User: The target is a DUF1801 domain-containing protein, or possibly one domain of it: MTAEVDAYLAKLPENARATLEILRKTIRAVAPDATETISYGVPGFKLKRPLVSYGAARNHCALYVMSPAVMEALADELRGYDTSKGTVRFPIDQPLPAELVKKLVQRRIAETEAAT

The starting binder is a nanobody: QVQLVESGGGLVQAGDSLRLSCAASGRTSSIYGAAWFRQAPGKEREFVAAISLSDGDTYYADSVRGRFTISKDNAKNTVNLRMNSLKSEDTAIYYCAASTYKMLFGYELEGQYKYWGQGTQVTVSS

Predicted structure:
């Protein structure tokens, strides 16, 4: 699956690729035991269960947290971002801050582990 | 399973309005979201609009925001796309799509949607 994620990122414009590589590295650092996967046609990370996915759309990048509860828990820190239930969207040339990504992923890890 | 059938396409002049309908039949209780995508000649298929059938939230591509409206009609079991102020750039085949996932996390992603209609042609002449 890492090779498929590499292929996905290689097809993107340079600015989107660079932004999503930053996101990818941050998620990998928080979840070193997670494996990479492709879901919904976009890259993601999985432990026993899917954690998060991420990708580029026409006019933005997105982190698909896939948890309205995690989004609500971090609502204050997500203020100012374009969000929907379970998703935060951000400009192609403005990576999400690493600390915000770490908090979102850490809460997703805890949530998926509690569900076992 | 689920069958989706689009209707309401046709040839119109720039500035006109059209209303597309997407009728769903079969095991529709498993459908939690619907969307419209479109494909212009020589281009990749692109997201137009989506609606969550559970809470009614709607989402739009920037190119159509303020001109197009997605809505559901529970009595007819249809999802509609009202297209106002049509431009030649709106010329495309319009596809209805349906999601079996309870949440539309990636409403703009084709992989969100399991069922697809055959499409209806919209042509906007200048």
């Amino acid at each position: 699956m890492t090779a498929e994620v590499d292929a996905y990122l290689a097809k993107l414009p340079e600015n989107a690729r660079a932004t999503l590589e930053i996101l990818r590295k941050t998620i990998r650092a928080v979840a070193p035991d997670a494996t990479e996967t492709i879901s919904y046609g976009v890259p993601g990370f999985k432990l026993k269960r899917p954690l998060v996915s991420y990708g580029a759309a026409r006019n933005h990048c997105a982190l698909y947290v896939m948890s309205p509860a995690v989004m609500e828990a971090l609502a204050d820190e997500l203020r100012g971002y374009d969000t929907s239930k379970g998703t935060v969207r951000f400009p192609i040339d403005q990576p999400l801050p690493a600390e915000l990504v770490k908090k979102l992923v850490q809460r997703r890890i805890a949530e998926t582990e509690a569900a076992t | 399973q689920v069958q989706l059938v689009e209707s309401g396409g046709g040839l119109v002049q720039a500035g006109d309005s059209l209303r597309l309908s997407c009728a769903a039949s079969g095991r529709t209780s498993s459908i939690y979201g619907a969307a419209w995508f479109r494909q212009a000649p020589g281009k990749e298929r692109e997201f137009v609009a989506a609606i969550s059938l559970s809470d009614g939230d709607t989402y739009y591509a920037d190119s159509v925001r303020g001109r197009f409206t997605i809505s559901k009609d529970n009595a007819k079991n249809t999802v509609n796309l009202r297209m106002n102020s049509l431009k030649s750039e709106d010329t495309a085949i319009y596809y209805c799509a349906a999601s079996t996932y309870k949440m539309l996390f990636g409403y703009e992603l084709e992989g969100q949607y399991k069922y697809w209609g055959q499409g209806t042609q919209v042509t906007v002449s200048s």

Where do they meet?

Model: The site spans the target's strand residues Val42, Ser53, Tyr64, Thr87 and Arg89, loop residues including Tyr40, Arg58, Met66 and Ser84 to Gly86, and helical Pro68. Most contacts come from the nanobody's CDR3 loop, while its framework Glu46 and CDR2 Asp55 form salt bridges with the target's Arg58 and Lys85, respectively. Numbering is sequential along each chain, not by an antibody scheme. All structures and binding outcomes here are computed rather than measured.

User: Each step alters the running best, initially the starting nanobody. Does Tyr107Trp in CDR3 disrupt association with the target?

Model: Yes, association is predicted to suffer. Tyrosine packs against the target's Arg89. Tryptophan does too and also reaches Ser84, but the binder's Phe105 loses its backbone hydrogen bond to Arg89. The bulkier ring may nudge the loop out of place.

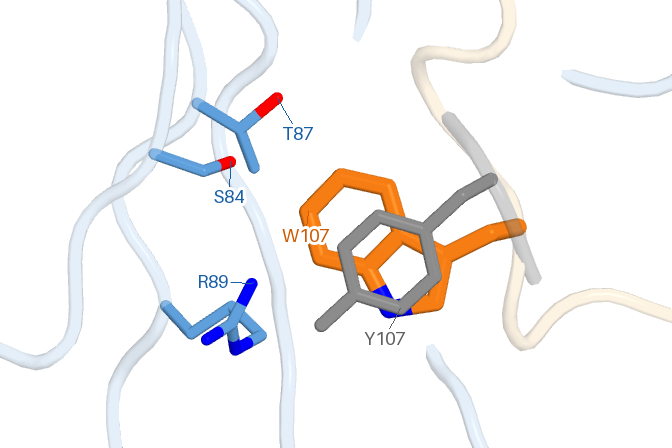
Tyr107Trp beside the target's Ser84, Thr87 and Arg89, with the old side chain gray, the new one orange and target residues blue. Dashes in these pictures mark polar contacts in a single prediction; the description keeps to bonds found in a majority of the models.

User: What is the expected binding outcome of Asp57Tyr in CDR2?

Model: Probably greatly diminished binding. Aspartate only grazes the target's Lys85, and tyrosine finds no lasting contact. Losing a negative charge near that lysine may matter, though so faint a contact hardly explains the size of the drop.

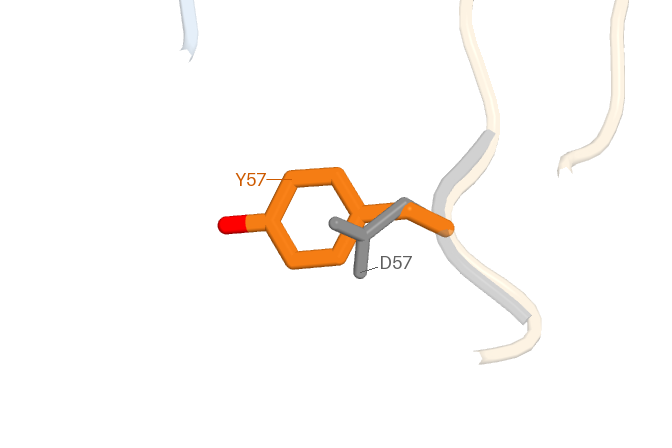
Asp57Tyr, with the old binder laid onto the new pose and no target residue close enough to draw.

User: Does Phe105Asn in CDR3 reduce the binder's affinity?

Model: Yes, predicted affinity falls sharply. Phenylalanine lies against the target's Met66, Lys85 and Gly86, while its backbone hydrogen-bonds to Thr87 and Arg89. With asparagine, no reliable binding arrangement emerges. A small polar side chain presumably cannot replace the ring's broad surface.

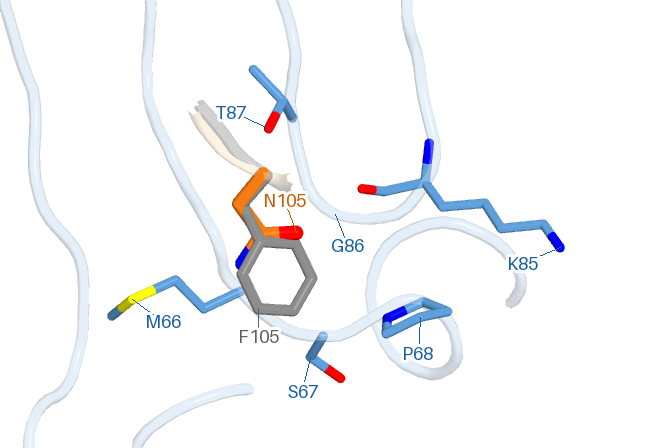
Phe105Asn laid onto the earlier pose, with the target's Met66 to Pro68 and Lys85 to Thr87.

User: Relative to the running best, would Met103Trp in CDR3 be expected to raise or lower binding?

Model: Neither; it would likely leave binding unchanged. Methionine rests on the target's Lys85, which tryptophan only brushes, while the binder's Phe105 gains contact with the target's Pro68. These changes may offset each other. Methionine stays.

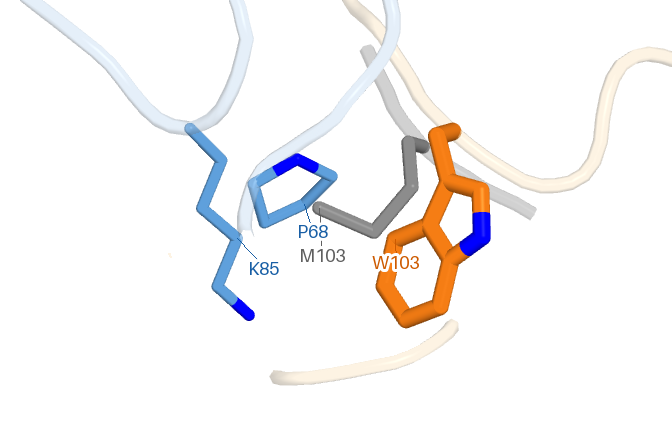
Met103Trp with the target's Pro68 and Lys85.

User: Claim: the Gln112Ser variant and the running best bind about equally. True or false?

Model: False; the variant is predicted to bind far worse. This CDR3 glutamine only skims the target's Tyr40, yet with serine the model cannot place the binder confidently. The contacts don't explain this, though glutamine might help support the loop's shape.

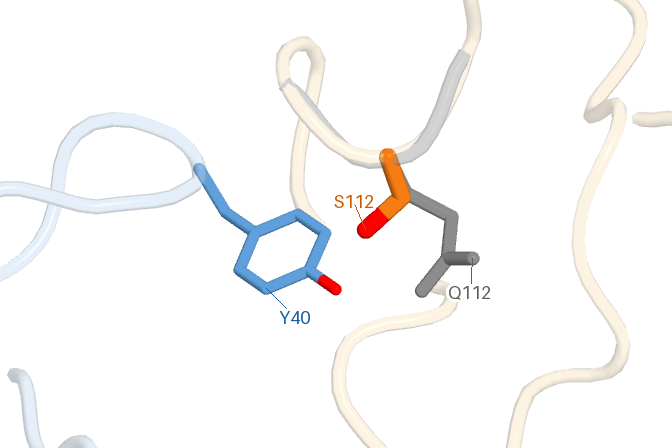
Gln112Ser laid onto the earlier pose, with the target's Tyr40.

User: Does Phe105Pro disrupt association?

Model: Yes, severely, according to the prediction, which yields no dependable pose. Proline removes the aromatic ring that covers the target's Met66, Lys85 and Gly86. It also constrains the backbone and lacks an amide hydrogen, which could upset the bonding to Thr87 and Arg89.

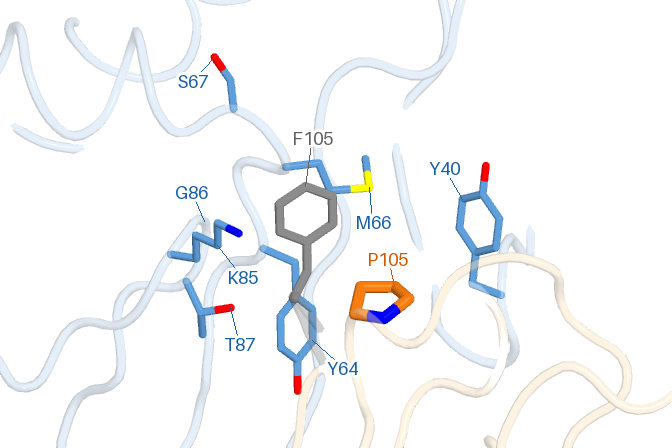
Phe105Pro with target residues including Met66, Lys85, Gly86 and Thr87.

User: What is the expected outcome of Phe105Tyr + Gly106Met, both in CDR3?

Model: Probably improved binding, making this the running best. Tyr105 keeps the contacts with the target's Met66, Gly86 and Thr87, gives up those with Lys85 and Arg89, and adds packing on Pro68 and a hydrogen bond to Met66's backbone. Where glycine scarcely reached the target's Tyr64, Met106 nestles against Tyr40, Val42 and Tyr64. Either the added hydroxyl or the filled space could help; this step cannot separate them.

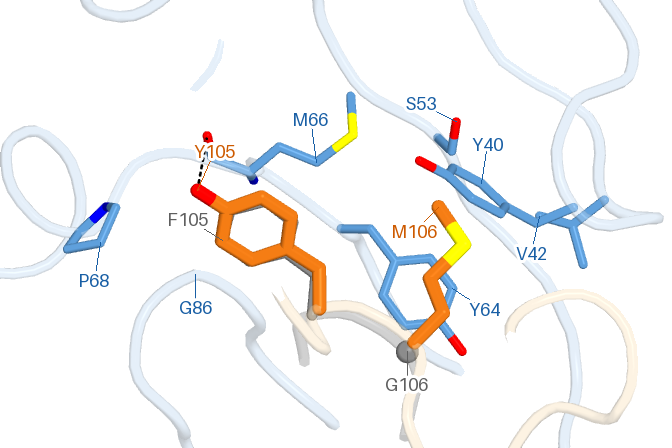
Phe105Tyr + Gly106Met with target residues including Tyr40, Val42, Tyr64, Met66 and Pro68.

User: Does Tyr105Arg reduce affinity?

Model: Yes, modelled affinity drops steeply, and the binder's placement becomes uncertain. Tyrosine fits against the target's Met66, Pro68 and Gly86, a largely nonpolar surface that seems poorly suited to a flexible, charged arginine. Together with asparagine and proline, this suggests the position needs an aromatic ring.

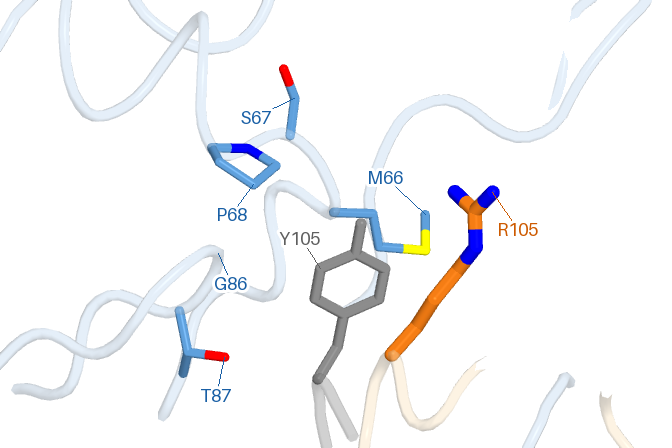
Tyr105Arg with the target's Met66, Ser67, Pro68, Gly86 and Thr87.

User: Would Met106His be expected to raise or lower binding?

Model: Raise it, most likely, and the swap joins the running best. Like methionine, histidine contacts the target's Tyr40 and Tyr64, but it trades Val42 for Met66 and hydrogen-bonds to Ser53. A ring with polar nitrogens seems to suit a pocket offering both aromatic walls and a hydroxyl partner.

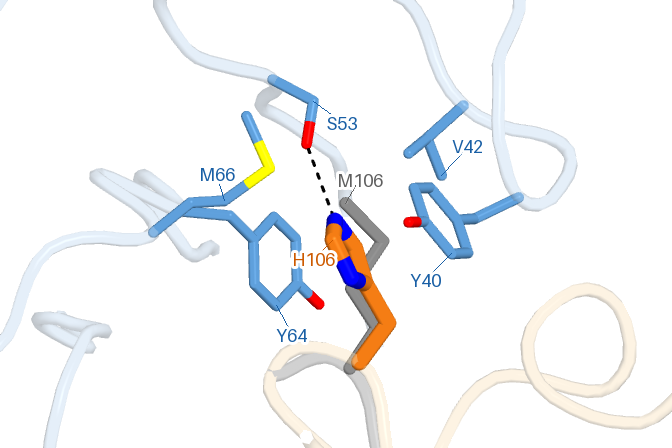
Met106His with the target's Tyr40, Val42, Ser53, Tyr64 and Met66.

User: Claim: Glu108Arg + Gln112Asp, both in CDR3, binds about as well as the running best. True or false?

Model: False; predicted binding is much worse, with no convincing pose. Glu108 hydrogen-bonds to the target's Tyr64 and forms a salt bridge with Arg89, so an arginine there would plausibly be repelled. But Gln112, lightly touching the target's Tyr40, has already proved sensitive, so neither swap can be blamed alone.

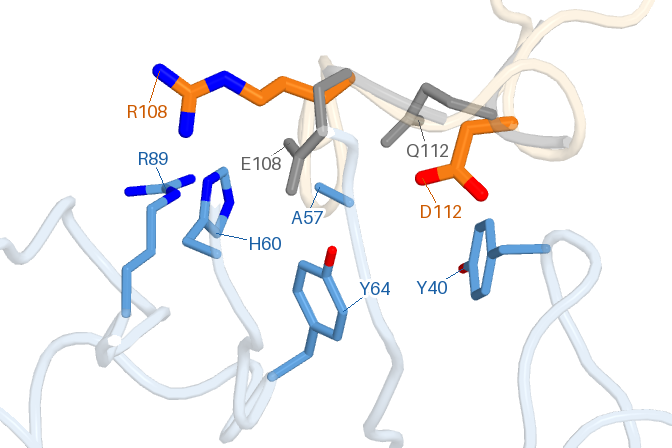
Glu108Arg + Gln112Asp laid onto the earlier pose, with target residues including Tyr40, Tyr64 and Arg89.

User: Does Leu109Glu in CDR3 disrupt association?

Model: No, predicted association is essentially unaffected. Glutamate preserves leucine's packing on the target's Val42 and Tyr64 and adds a hydrogen bond to Tyr64. Elsewhere, the binder's Asp62 comes near the target's similarly charged Asp82. That repulsion, or the cost of partly burying a charge, may cancel the gain. Leucine stays.

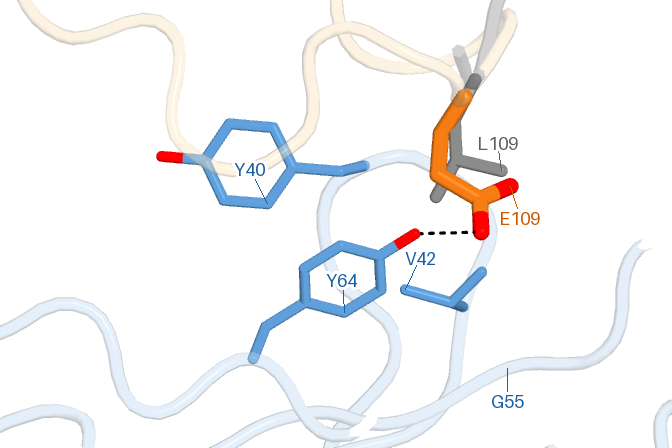
Leu109Glu with the target's Tyr40, Val42, Gly55 and Tyr64.

User: What is the expected outcome of Tyr107Arg?

Model: Probably diminished binding. In the running best, Tyr107 both lies against the target's Arg89 and hydrogen-bonds to it. Arginine bonds to the target's Ser84 instead and brings its positive charge close to Arg89, likely turning a favorable pairing into a repulsive one.

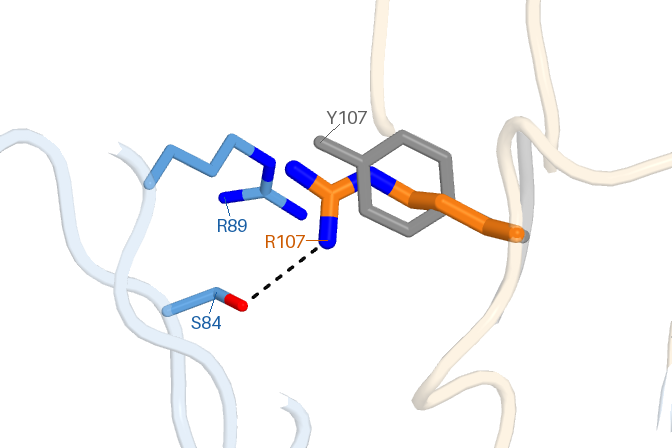
Tyr107Arg with the target's Ser84 and Arg89.

User: Does Gly111Pro in CDR3 reduce affinity?

Model: No, computed affinity seems steady. Glycine sits at the fringe of the target's Tyr40 and Gly41, whereas proline settles onto Tyr40. The binder's Tyr59 and Glu108 gain packing on the target's Ser84 and His60, respectively, and Tyr105 gains a backbone hydrogen bond to Arg89. Why these additions bring no benefit is unclear. Glycine is retained.

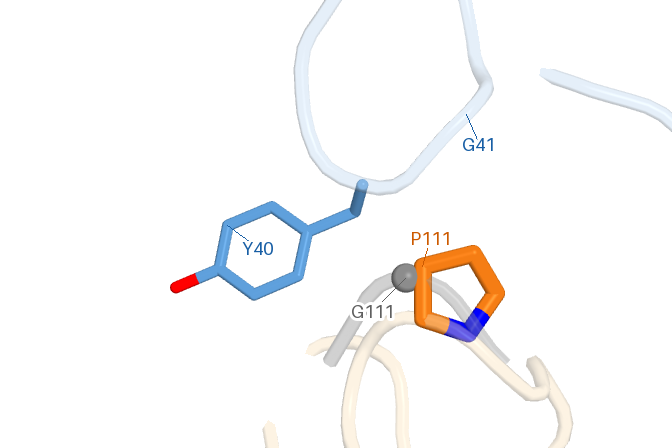
Gly111Pro with the target's Tyr40 and Gly41.

User: Would Glu108Asp be expected to raise or lower binding?

Model: Lower it, most likely. Aspartate keeps the hydrogen bond to the target's Tyr64 but loses the salt bridge with Arg89. The charge is the same, so glutamate's extra carbon is probably what lets it reach both partners.

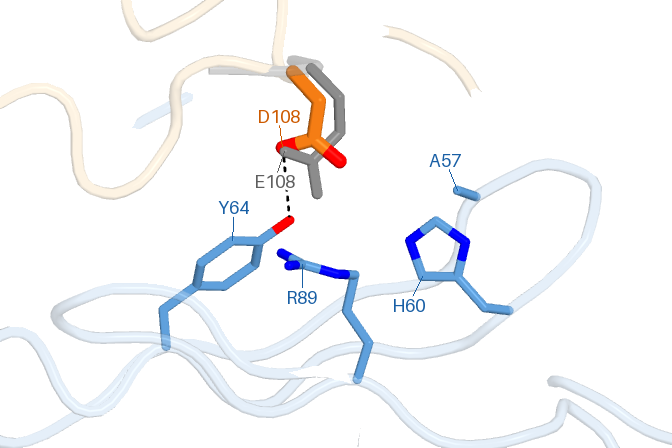
Glu108Asp with the target's Ala57, His60, Tyr64 and Arg89.

User: Claim: the His106Gly variant and the running best bind about equally. True or false?

Model: False; the variant is expected to bind worse. Restoring glycine removes histidine's packing on the target's Tyr40, Tyr64 and Met66 and its hydrogen bond to Ser53, leaving only a faint touch on Tyr64. Since Tyr105 remains, this supports a contribution from the side chain at 106 itself.

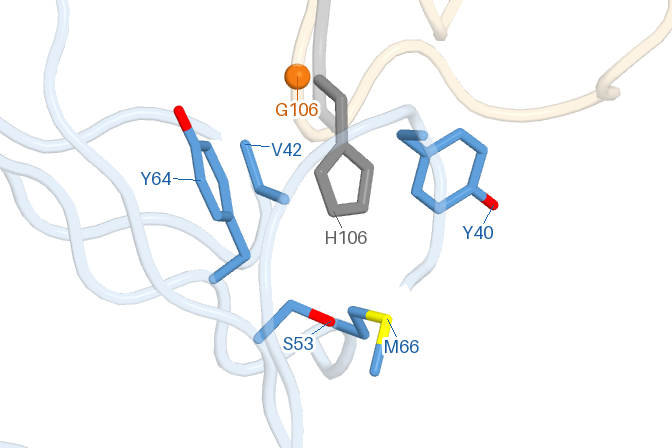
His106Gly with the target's Tyr40, Val42, Ser53, Tyr64 and Met66.

User: Does Leu109Gly disrupt association?

Model: Yes, predicted association suffers badly, and no trustworthy pose remains. Leucine covers the target's Val42 and Tyr64, as glutamate also can. Glycine has no side chain to do so and may loosen the loop as well.

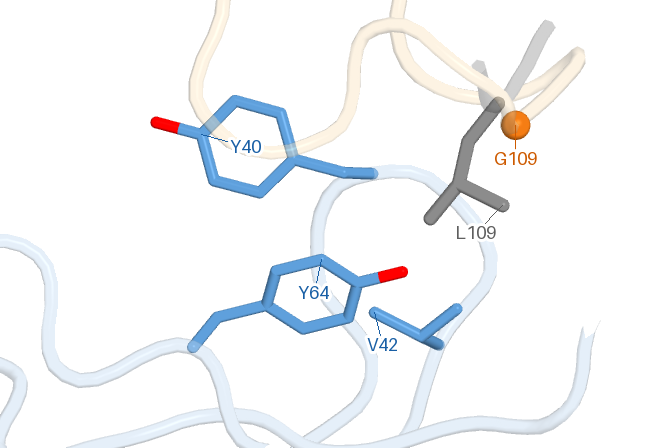
Leu109Gly with the target's Tyr40, Val42 and Tyr64.

User: What is the expected outcome of Tyr101Asp in CDR3?

Model: Probably improved binding, so this becomes the running best. The binder's tyrosine simply leans on the target's Tyr40. Aspartate maintains that contact and adds a hydrogen bond, suggesting that a compact acceptor suits this spot better than a second ring.

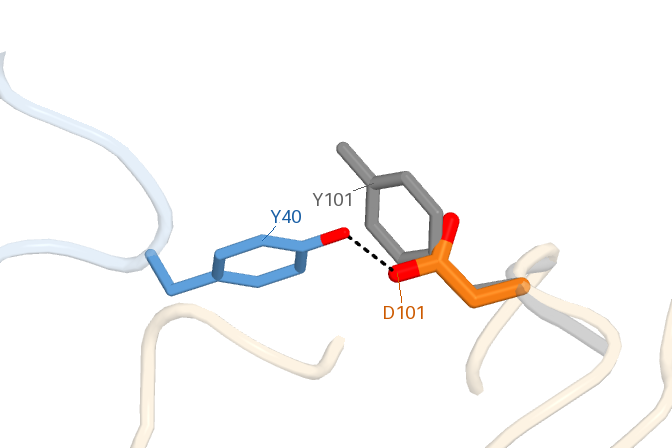
Tyr101Asp with the target's Tyr40.

User: Which design comes out best overall?

Model: The one carrying Tyr101Asp + Phe105Tyr + Gly106His, which has a confidently modelled interface and is predicted to bind far better than the start: QVQLVESGGGLVQAGDSLRLSCAASGRTSSIYGAAWFRQAPGKEREFVAAISLSDGDTYYADSVRGRFTISKDNAKNTVNLRMNSLKSEDTAIYYCAASTDKMLYHYELEGQYKYWGQGTQVTVSS

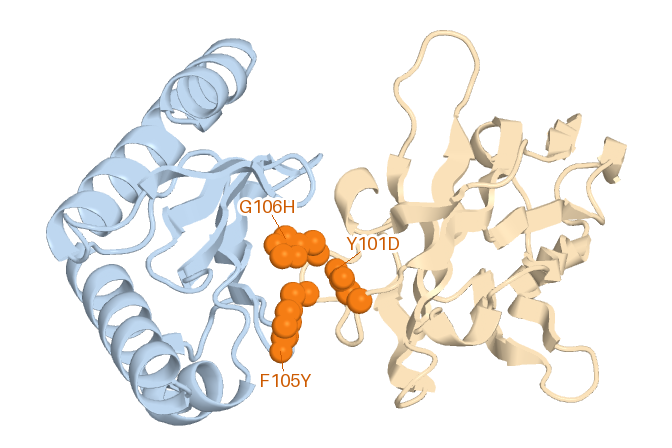
The whole final complex, target pale blue and binder pale orange, with side chains that differ from the start as orange spheres.

User: What does this target want from a binder?

Model: The predictions favor an interface carried by CDR3 positions 105 to 109. They favor an aromatic ring at 105 against the target's Met66, Pro68 and Gly86, and histidine at 106, packing among Tyr40, Tyr64 and Met66 while bonding to Ser53. The target's Arg89 is best met by tyrosine at 107 and glutamate at 108, which also reaches Tyr64. Position 109 needs enough side chain to cover the target's Val42 and Tyr64, whether leucine or glutamate.

Around that core, the predictions favor binder Asp101 and Gln112 beside the target's Tyr40, and Asp57, which in the final model joins Asp55 in forming salt bridges with the target's Lys85. The binder's Glu46 still pairs with the target's Arg58, though no swap tests it. Positions 103 and 111 tolerate the replacements tried.

They disfavor losing the ring at 105, glycine at 106 or 109, tryptophan at 107, a shorter acid at 108 and positive charge near the target's Arg89. They also warn against treating lightly contacting residues, such as the binder's Asp57 and Gln112 at the start, as free to change.